Scientist: What surface does the nanobody cover on this phage baseplate plug family protein?

Target: MEINIIDLKSSDIPCRKKLTIKDETFLLDIKYRGYDERLVVDLYDEFENILGVGEKLVFGVPVFYYMLFDTKGNYNAKFPKQYIIPWSEDGKEKEINLENLGKEWFLGIFDI

Starting nanobody, numbered sequentially along the chain: EVQLVESGGGLVQAGGSLRLSCVASGIDVESSTLAWYRQPPGNERDWVATIILLFLDYADSVKGRFTVSRDNAKNTLYLQMNSLEPEDTATYYCWDRRENIWGQGTLVTVSS

Backbone model:
Amino acid sequence: MEINIIDLKSSDIPCRKKLTIKDETFLLDIKYRGYDERLVVDLYDEFENILGVGEKLVFGVPVFYYMLFDTKGNYNAKFPKQYIIPWSEDGKEKEINLENLGKEWFLGIFDI
Amino acid sequence: EVQLVESGGGLVQAGGSLRLSCVASGIDVESSTLAWYRQPPGNERDWVATIILLFLDYADSVKGRFTVSRDNAKNTLYLQMNSLEPEDTATYYCWDRRENIWGQGTLVTVSS
């Protein structure tokens, strides 16, 4: 499986990344939430309609996982047709923090 | 052509354990979104667990008792079922999201 990486480093945060996934455009806001020291993301379609807000980044967990599928298991058509997952070069768990972004871990784009 | 073949079902006493296997061909279990479902006699098919890369999610009714794993060399998905209850009696299916392909199922009967 080929893994595309969202180009991010700690000095970029907070930022907005414009993503093209399967010919669709999305806006991903990445920010640091100081009160619990977590990196969080918000996701919008190209017209800035909200798809999801405040999702914590957790290693190996698809961003907005609990919104990706309905109760029958159908994929939510409003969301990107690939997973966005915090990941690492060797595929082994890393601490997801601002300091290590772009060094030990990255946001990857994976086929569903 | 994607094919999924479940095995390992049988009759077991309450409190016992079974391990189910789902042997896949036409896909790589390592990189596929795969799930276990079960259909109790006379009822609808219920979701049991999902695996996406390293991410595992379980239905509340099986959490702590059932464990999903895979053997990439054998291209096989496993469901380890411990502390079985009569309510776990069902035909168990593995499912591939991308191709929407089901196995033929393997029957698990838990007697009291």
């Amino acid at each position: 499986m080929e893994i595309n990486i969202i180009d991010l480093k700690s000095s970029d945060i907070p930022c907005r990344k414009k993503l093209t996934i399967k010919d669709e455009t999305f806006l991903l806001d990445i920010k640091y939430r100081g009160y619990d020291e977590r990196l969080v993301v918000d996701l919008y379609d190209e017209f800035e309609n909200i798809l999801g807000v405040g999702e914590k980044l957790v290693f190996g967990v698809p961003v907005f996982y609990y919104m990706l599928f309905d109760t029958k298991g159908n994929y939510n058509a409003k969301f990107p047709k690939q997973y966005i997952i915090p990941w690492s070069e060797d595929g082994k768990e890393k601490e997801i923090n601002l300091e290590n972004l772009g060094k030990e871990w990255f946001l990857g784009i994976f086929d569903i | 052509e994607v094919q999924l073949v479940e095995s390992g079902g049988g009759l077991v006493q309450a409190g016992g354990s079974l391990r189910l296997s789902c042997v896949a061909s036409g896909i790589d279990v390592e990189s596929s979104t795969l799930a276990w479902y079960r259909q109790p006699p006379g009822n609808e098919r219920d979701w049991v667990a999902t695996i996406i890369l390293l991410f595992l999610d379980y239905a509340d009714s099986v959490k702590g008792r059932f464990t999903v794993s895979r053997d990439n060399a054998k291209n096989t998905l496993y469901l380890q079922m411990n502390s079985l209850e009569p309510e776990d009696t069902a035909t168990y299916y593995c499912w591939d999201r991308r191709e929407n392909i089901w196995g033929q199922g393997t029957l698990v009967t838990v007697s009291s």

Colleague: A patch rich in aromatic side chains, spanning strands, a short helix, loops and the C-terminus. All structures here are computed, and every change in binding is a prediction rather than a measurement. Each round edits the best design so far, and only improvements carry forward.

Scientist: What does the binder edit D57T, in CDR2, do to the interaction?

Colleague: It loosens it, the predictions say. D57 hydrogen-bonds to and rests against the target's helical Y65 and Y66. Threonine makes no lasting contact, and binder I52 also loses Y65. The carboxylate probably suits tyrosine hydroxyls better.

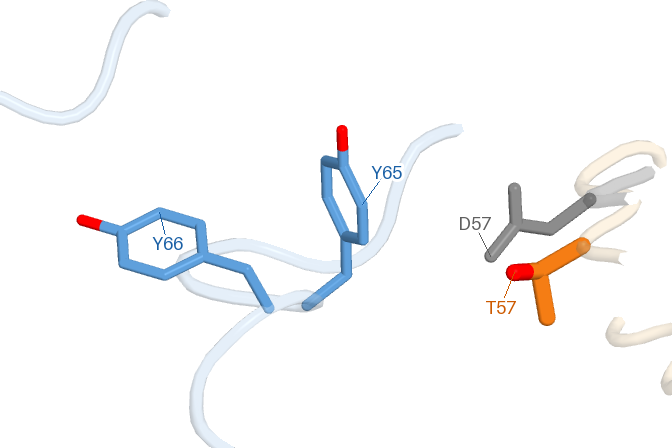
D57T beside target Y65 and Y66, with the old side chain gray, the new one orange and target residues blue. Only one of the repeated predictions is pictured each time, with dashes for its possible hydrogen bonds; the text counts only contacts that most of the models share.

Scientist: How does L54V, also in CDR2, rank against the best design so far?

Colleague: Above it in predicted binding, so it carries forward. Both side chains lie against target W87. The more compact valine may fit better, though the contacts don't explain the gain.

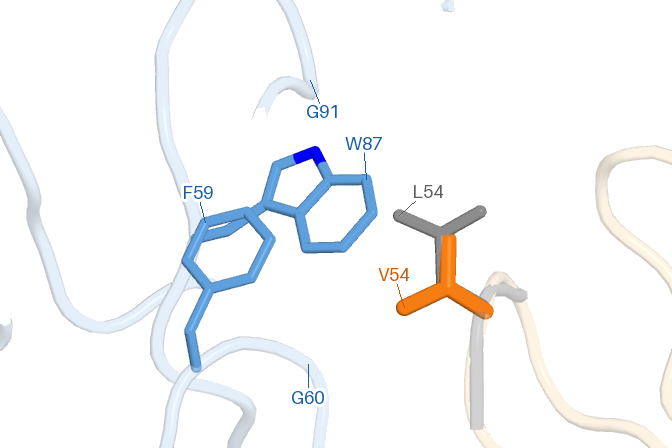
L54V with target F59, G60, W87 and G91.

Scientist: Does R98H, in CDR3, do anything to binding?

Colleague: Yes, it is predicted to weaken it. Histidine keeps arginine's hydrogen bond to the backbone of target I112, so the cause is unclear.

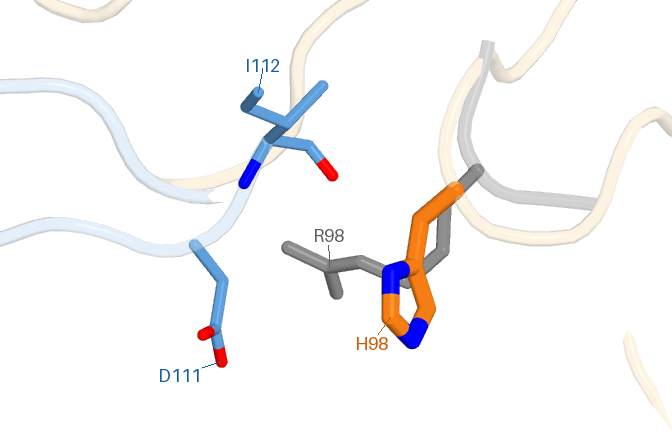
R98H near target D111 and I112.

Scientist: How does F55W, in CDR2, compare in affinity?

Colleague: Its predicted affinity falls short. Both rings sit against target V61, P62 and Y65, so tryptophan's extra bulk finds no new partner and may fit less comfortably.

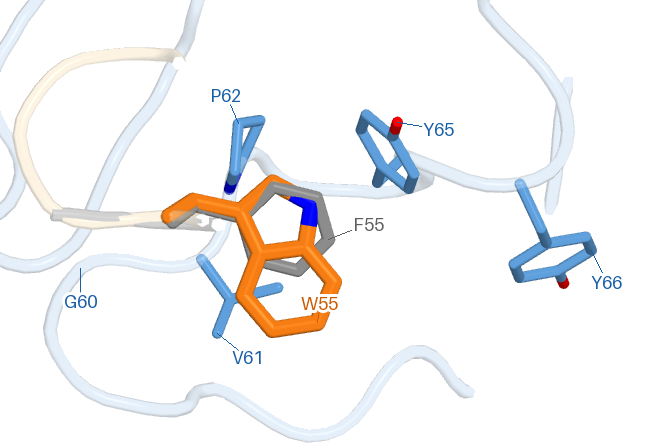
F55W with target V61, P62 and Y65.

Scientist: Describe how the D57E variant binds.

Colleague: Far more weakly, as modelled. In the best design so far, D57 hydrogen-bonds to and touches target Y65. Glutamate engages Y66 instead. The charge is unchanged, which suggests that length matters.

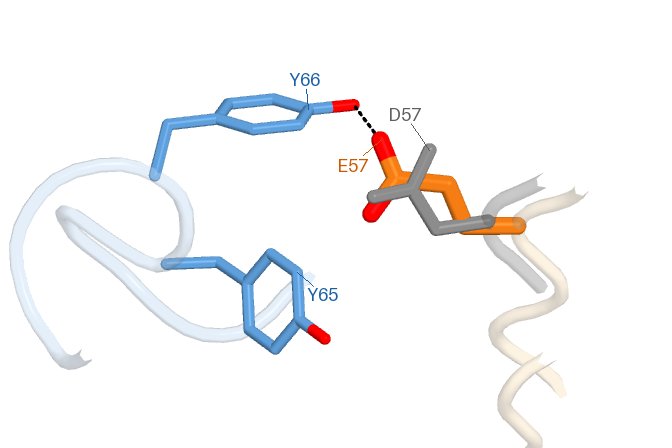
D57E beside target Y65 and Y66.

Scientist: What do I52L in CDR2, plus E99N and N100D in CDR3, do to the interaction?

Colleague: They are predicted to loosen it greatly. I52 touches target P62, Y65 and Y83, whereas leucine keeps only Y83, and binder D57 shifts from Y65 to Y66. Positions 99 and 100 have no stable contact before or after. Leucine's different branching is a plausible cause, but it isn't isolated.

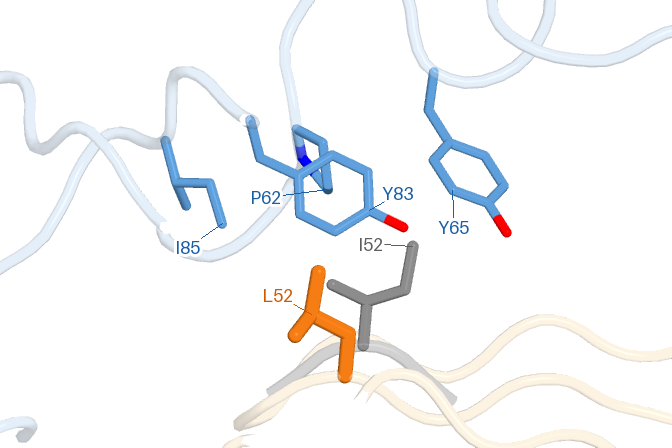
I52L among target P62, Y65, Y83 and I85.

Scientist: Where does R97W, in CDR3, rank?

Colleague: Above the best design so far in predicted binding, and it is kept. Arginine touches target F69 and I112 and hydrogen-bonds to the G73 backbone. Tryptophan gives up that bond but adds Y75 and Y83, so a broad ring seems to suit this aromatic cluster. Binder L53 also reaches target I112, R98 bonds to the D111 backbone, and framework E44 forms a salt bridge with target K72.

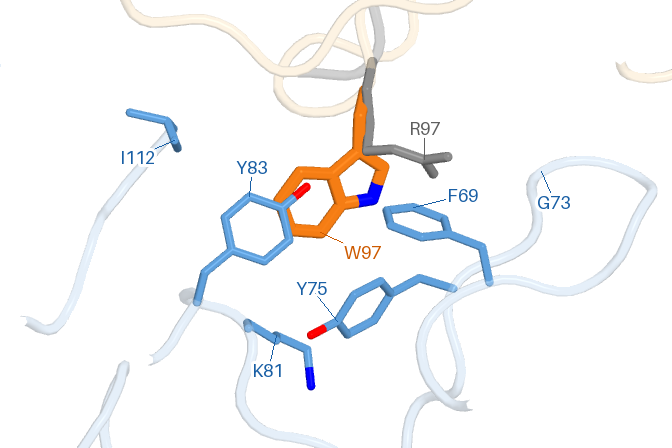
R97W among target F69, Y75, Y83 and I112.

Scientist: Does N100D alone do anything to binding?

Colleague: Not really; it is predicted to be neutral and isn't kept. Neither side chain settles against the target.

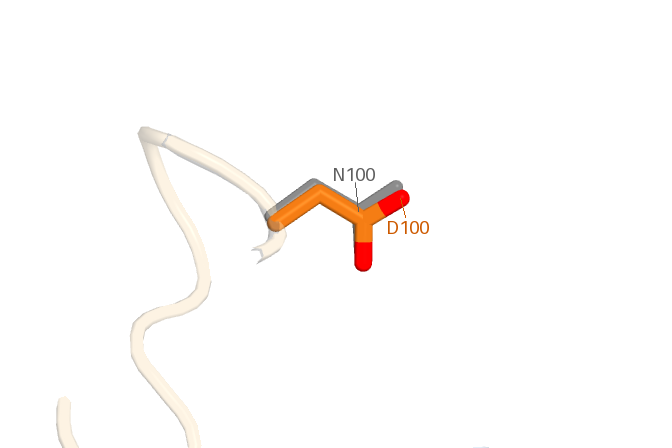
N100D, with no target residue close enough to draw.

Scientist: How does R98P compare in affinity?

Colleague: It falls far short in the predictions. R98, though near the like-charged target K22, makes a salt bridge with D111 and bonds to its backbone. Proline only rests on I112. It cannot donate a hydrogen bond and may distort the loop. New contacts from binder D57 to target Y66, and binder W95 to target F69, don't compensate.

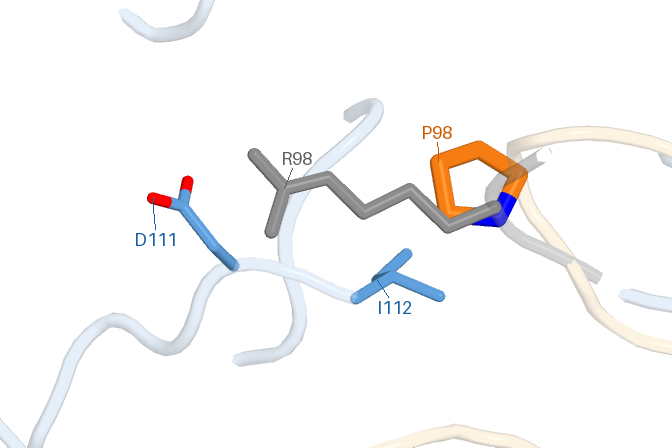
R98P near target D111 and I112.

Scientist: How does the L53E variant, in CDR2, bind?

Colleague: Much more weakly by prediction, with no reliable placement on the target. L53 nestles among target M1, I85, W87, F110 and I112, where burying a charge is probably costly.

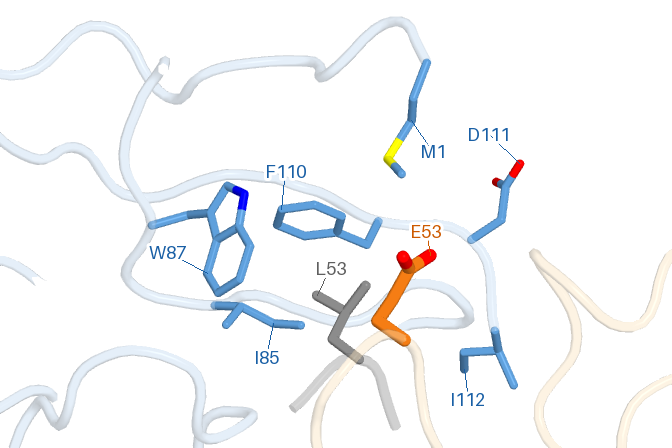
L53E with target M1, I85, W87, F110 and I112.

Scientist: What do L53I, with W95M and R98K in CDR3, do to the interaction?

Colleague: The modelled interaction loosens sharply. Isoleucine loses target I85 and I112, methionine loses W95's faint contact with F69 and G73, and lysine gives up D111 and just grazes I112. Binder W97 also loses target Y83, and the E44 salt bridge goes. No single edit can be blamed.

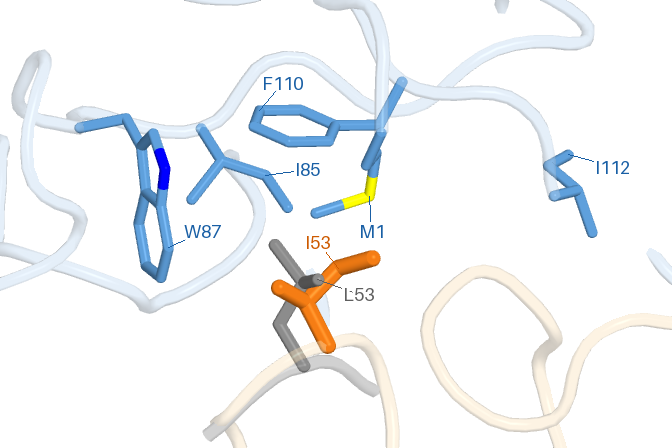
L53I with target M1, I85, W87, F110 and I112.

Scientist: How do T33V in CDR1, W95H and R98Y rank together?

Colleague: Far below the best design so far in predicted binding, and the pose is uncertain. Valine lacks the hydroxyl that T33 offers target Y83, tyrosine cannot form R98's salt bridge, and histidine shrinks the ring at 95. Any of these could contribute.

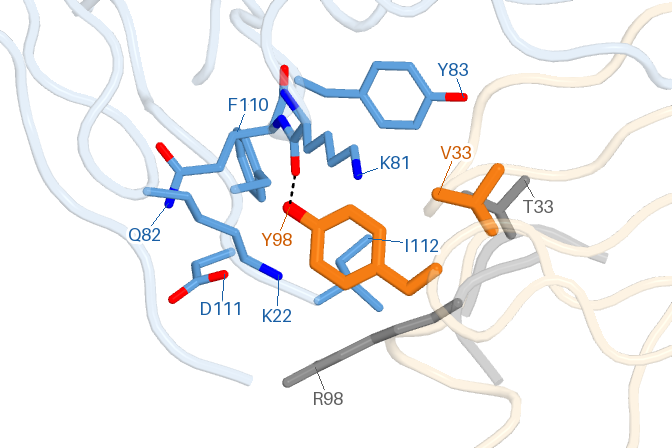
R98Y and T33V with target K22, Y83, D111 and I112.

Scientist: Does F55Y affect binding?

Colleague: Yes, it is expected to weaken it severely, leaving no trustworthy pose. F55 lies against target V61, P62 and Y65, where there may be neither room nor a partner for a hydroxyl. Together with F55W, this suggests a snug, nonpolar site.

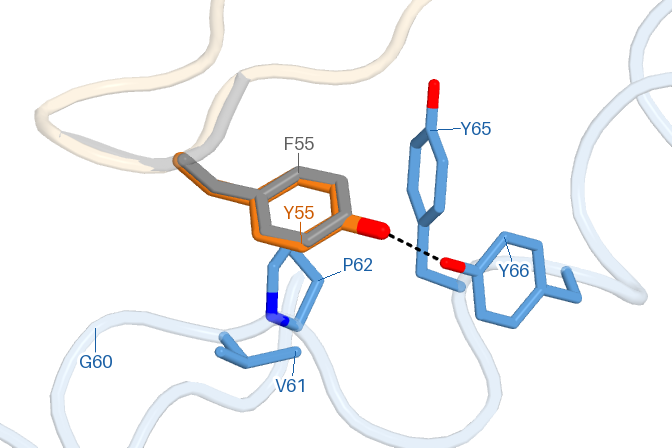
F55Y with target V61, P62 and Y65.

Scientist: How does a variant with S31D and T33S in CDR1, plus N100D, compare?

Colleague: It outperforms the best design so far in predicted affinity, and all three edits carry forward. Position 31 still touches target M1. S33 keeps the hydrogen bond and contact with Y83 and adds I112, while D100 stays unengaged. Binder W97 trades target I112 for K81, R98 settles against D111, and E44 loses its salt bridge. N100D was neutral alone, which hints at the CDR1 edits without separating them.

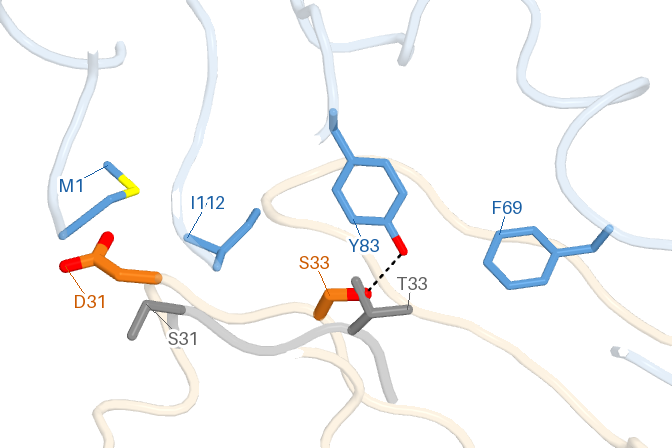
T33S and S31D with target M1, F69, Y83 and I112.

Scientist: Describe how the R98N variant binds.

Colleague: About as well, by prediction, so R98 stays. Arginine bonds to the backbone of target D111 and touches D111 and I112. Asparagine also bonds to D111 and touches I112, so a positive charge seems dispensable in this design.

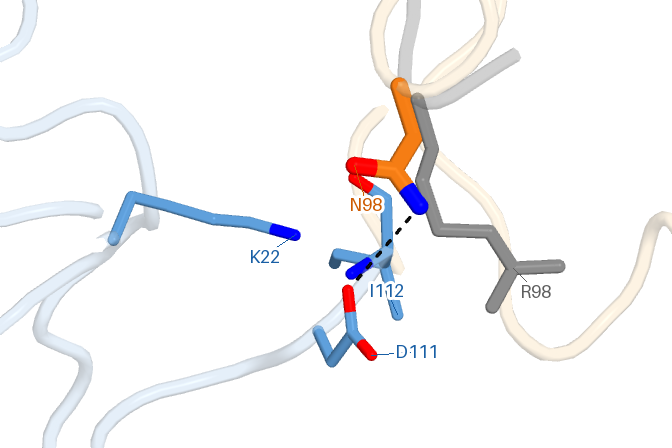
R98N with target K22, D111 and I112.

Scientist: What does S33P do to the interaction?

Colleague: It is predicted to loosen it drastically, with no dependable pose. Proline removes the hydroxyl that bonds to target Y83 and may also strain the binder's backbone.

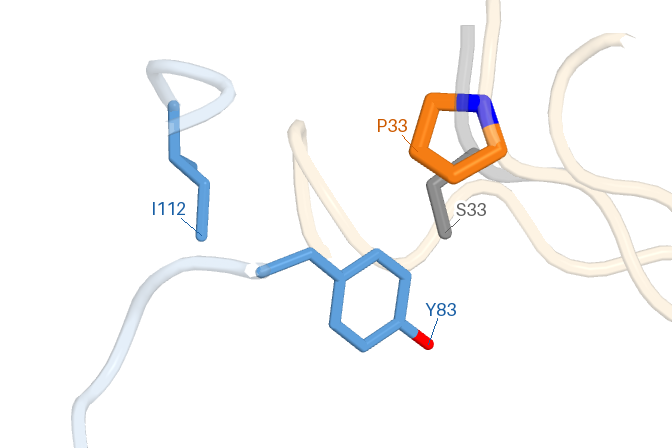
S33P beside target Y83 and I112.

Scientist: Where does S33G rank?

Colleague: Far below the best design so far in computed binding. Glycine loses target Y83 and only brushes I112. Every variant lacking a hydroxyl at 33 fares badly, which suggests that hydrogen bond matters.

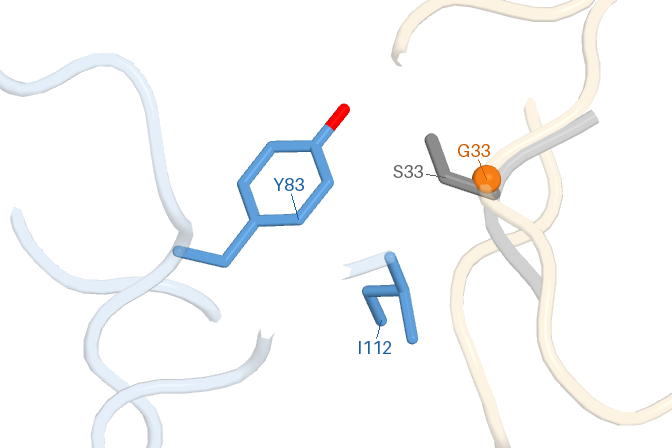
S33G beside target Y83 and I112.

Scientist: Does D31E change binding?

Colleague: Not really; the prediction is neutral, so D31 stays. Glutamate keeps the contact with target M1 and adds a hydrogen bond to its backbone, without evident benefit.

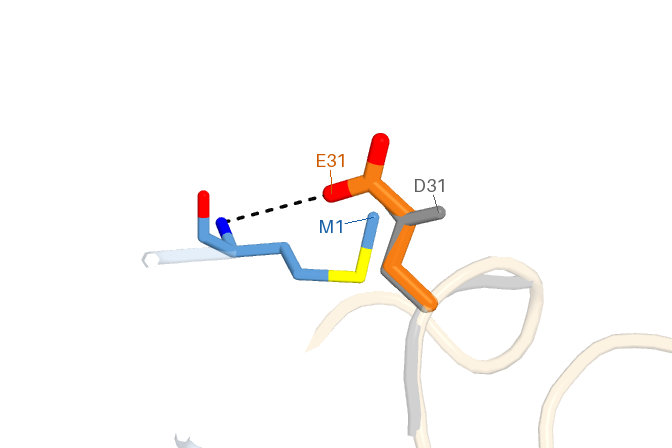
D31E beside target M1.

Scientist: Which design is best overall?

Colleague: The one carrying S31D, T33S, L54V, R97W and N100D. It is predicted to bind far better than the start, with a confidently modelled interface.

Final nanobody: EVQLVESGGGLVQAGGSLRLSCVASGIDVEDSSLAWYRQPPGNERDWVATIILVFLDYADSVKGRFTVSRDNAKNTLYLQMNSLEPEDTATYYCWDWREDIWGQGTLVTVSS

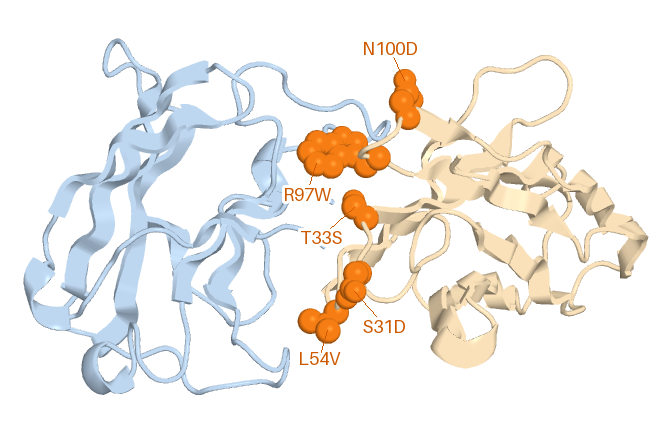
The final complex, with the target pale blue, the binder pale orange and side chains that differ from the start as orange spheres.

Scientist: So what does this target want from a binder?

Colleague: The predictions favor a closely fitted hydrophobic CDR2: I52 against target P62, Y65 and Y83; L53 against M1, W87, F110 and I112; valine at 54 against W87; and phenylalanine at 55 against V61, P62 and Y65. In CDR3, they favor tryptophan at 97, beside target Y75, K81, Q82 and Y83.

Among polar contacts, they favor a small hydroxyl side chain at 33 for target Y83, aspartate at 57 for Y65, and arginine or asparagine at 98 for D111. Either acidic residue serves at 31, and 100 seems tolerant. The binder's framework contributes too, with Y37 and W47 at target G73 and D46 paired with K72, though no round edits these.

They disfavor a charge at 53, larger or more polar rings at 55, threonine or glutamate at 57, histidine or proline at 98, and losing the hydroxyl at 33.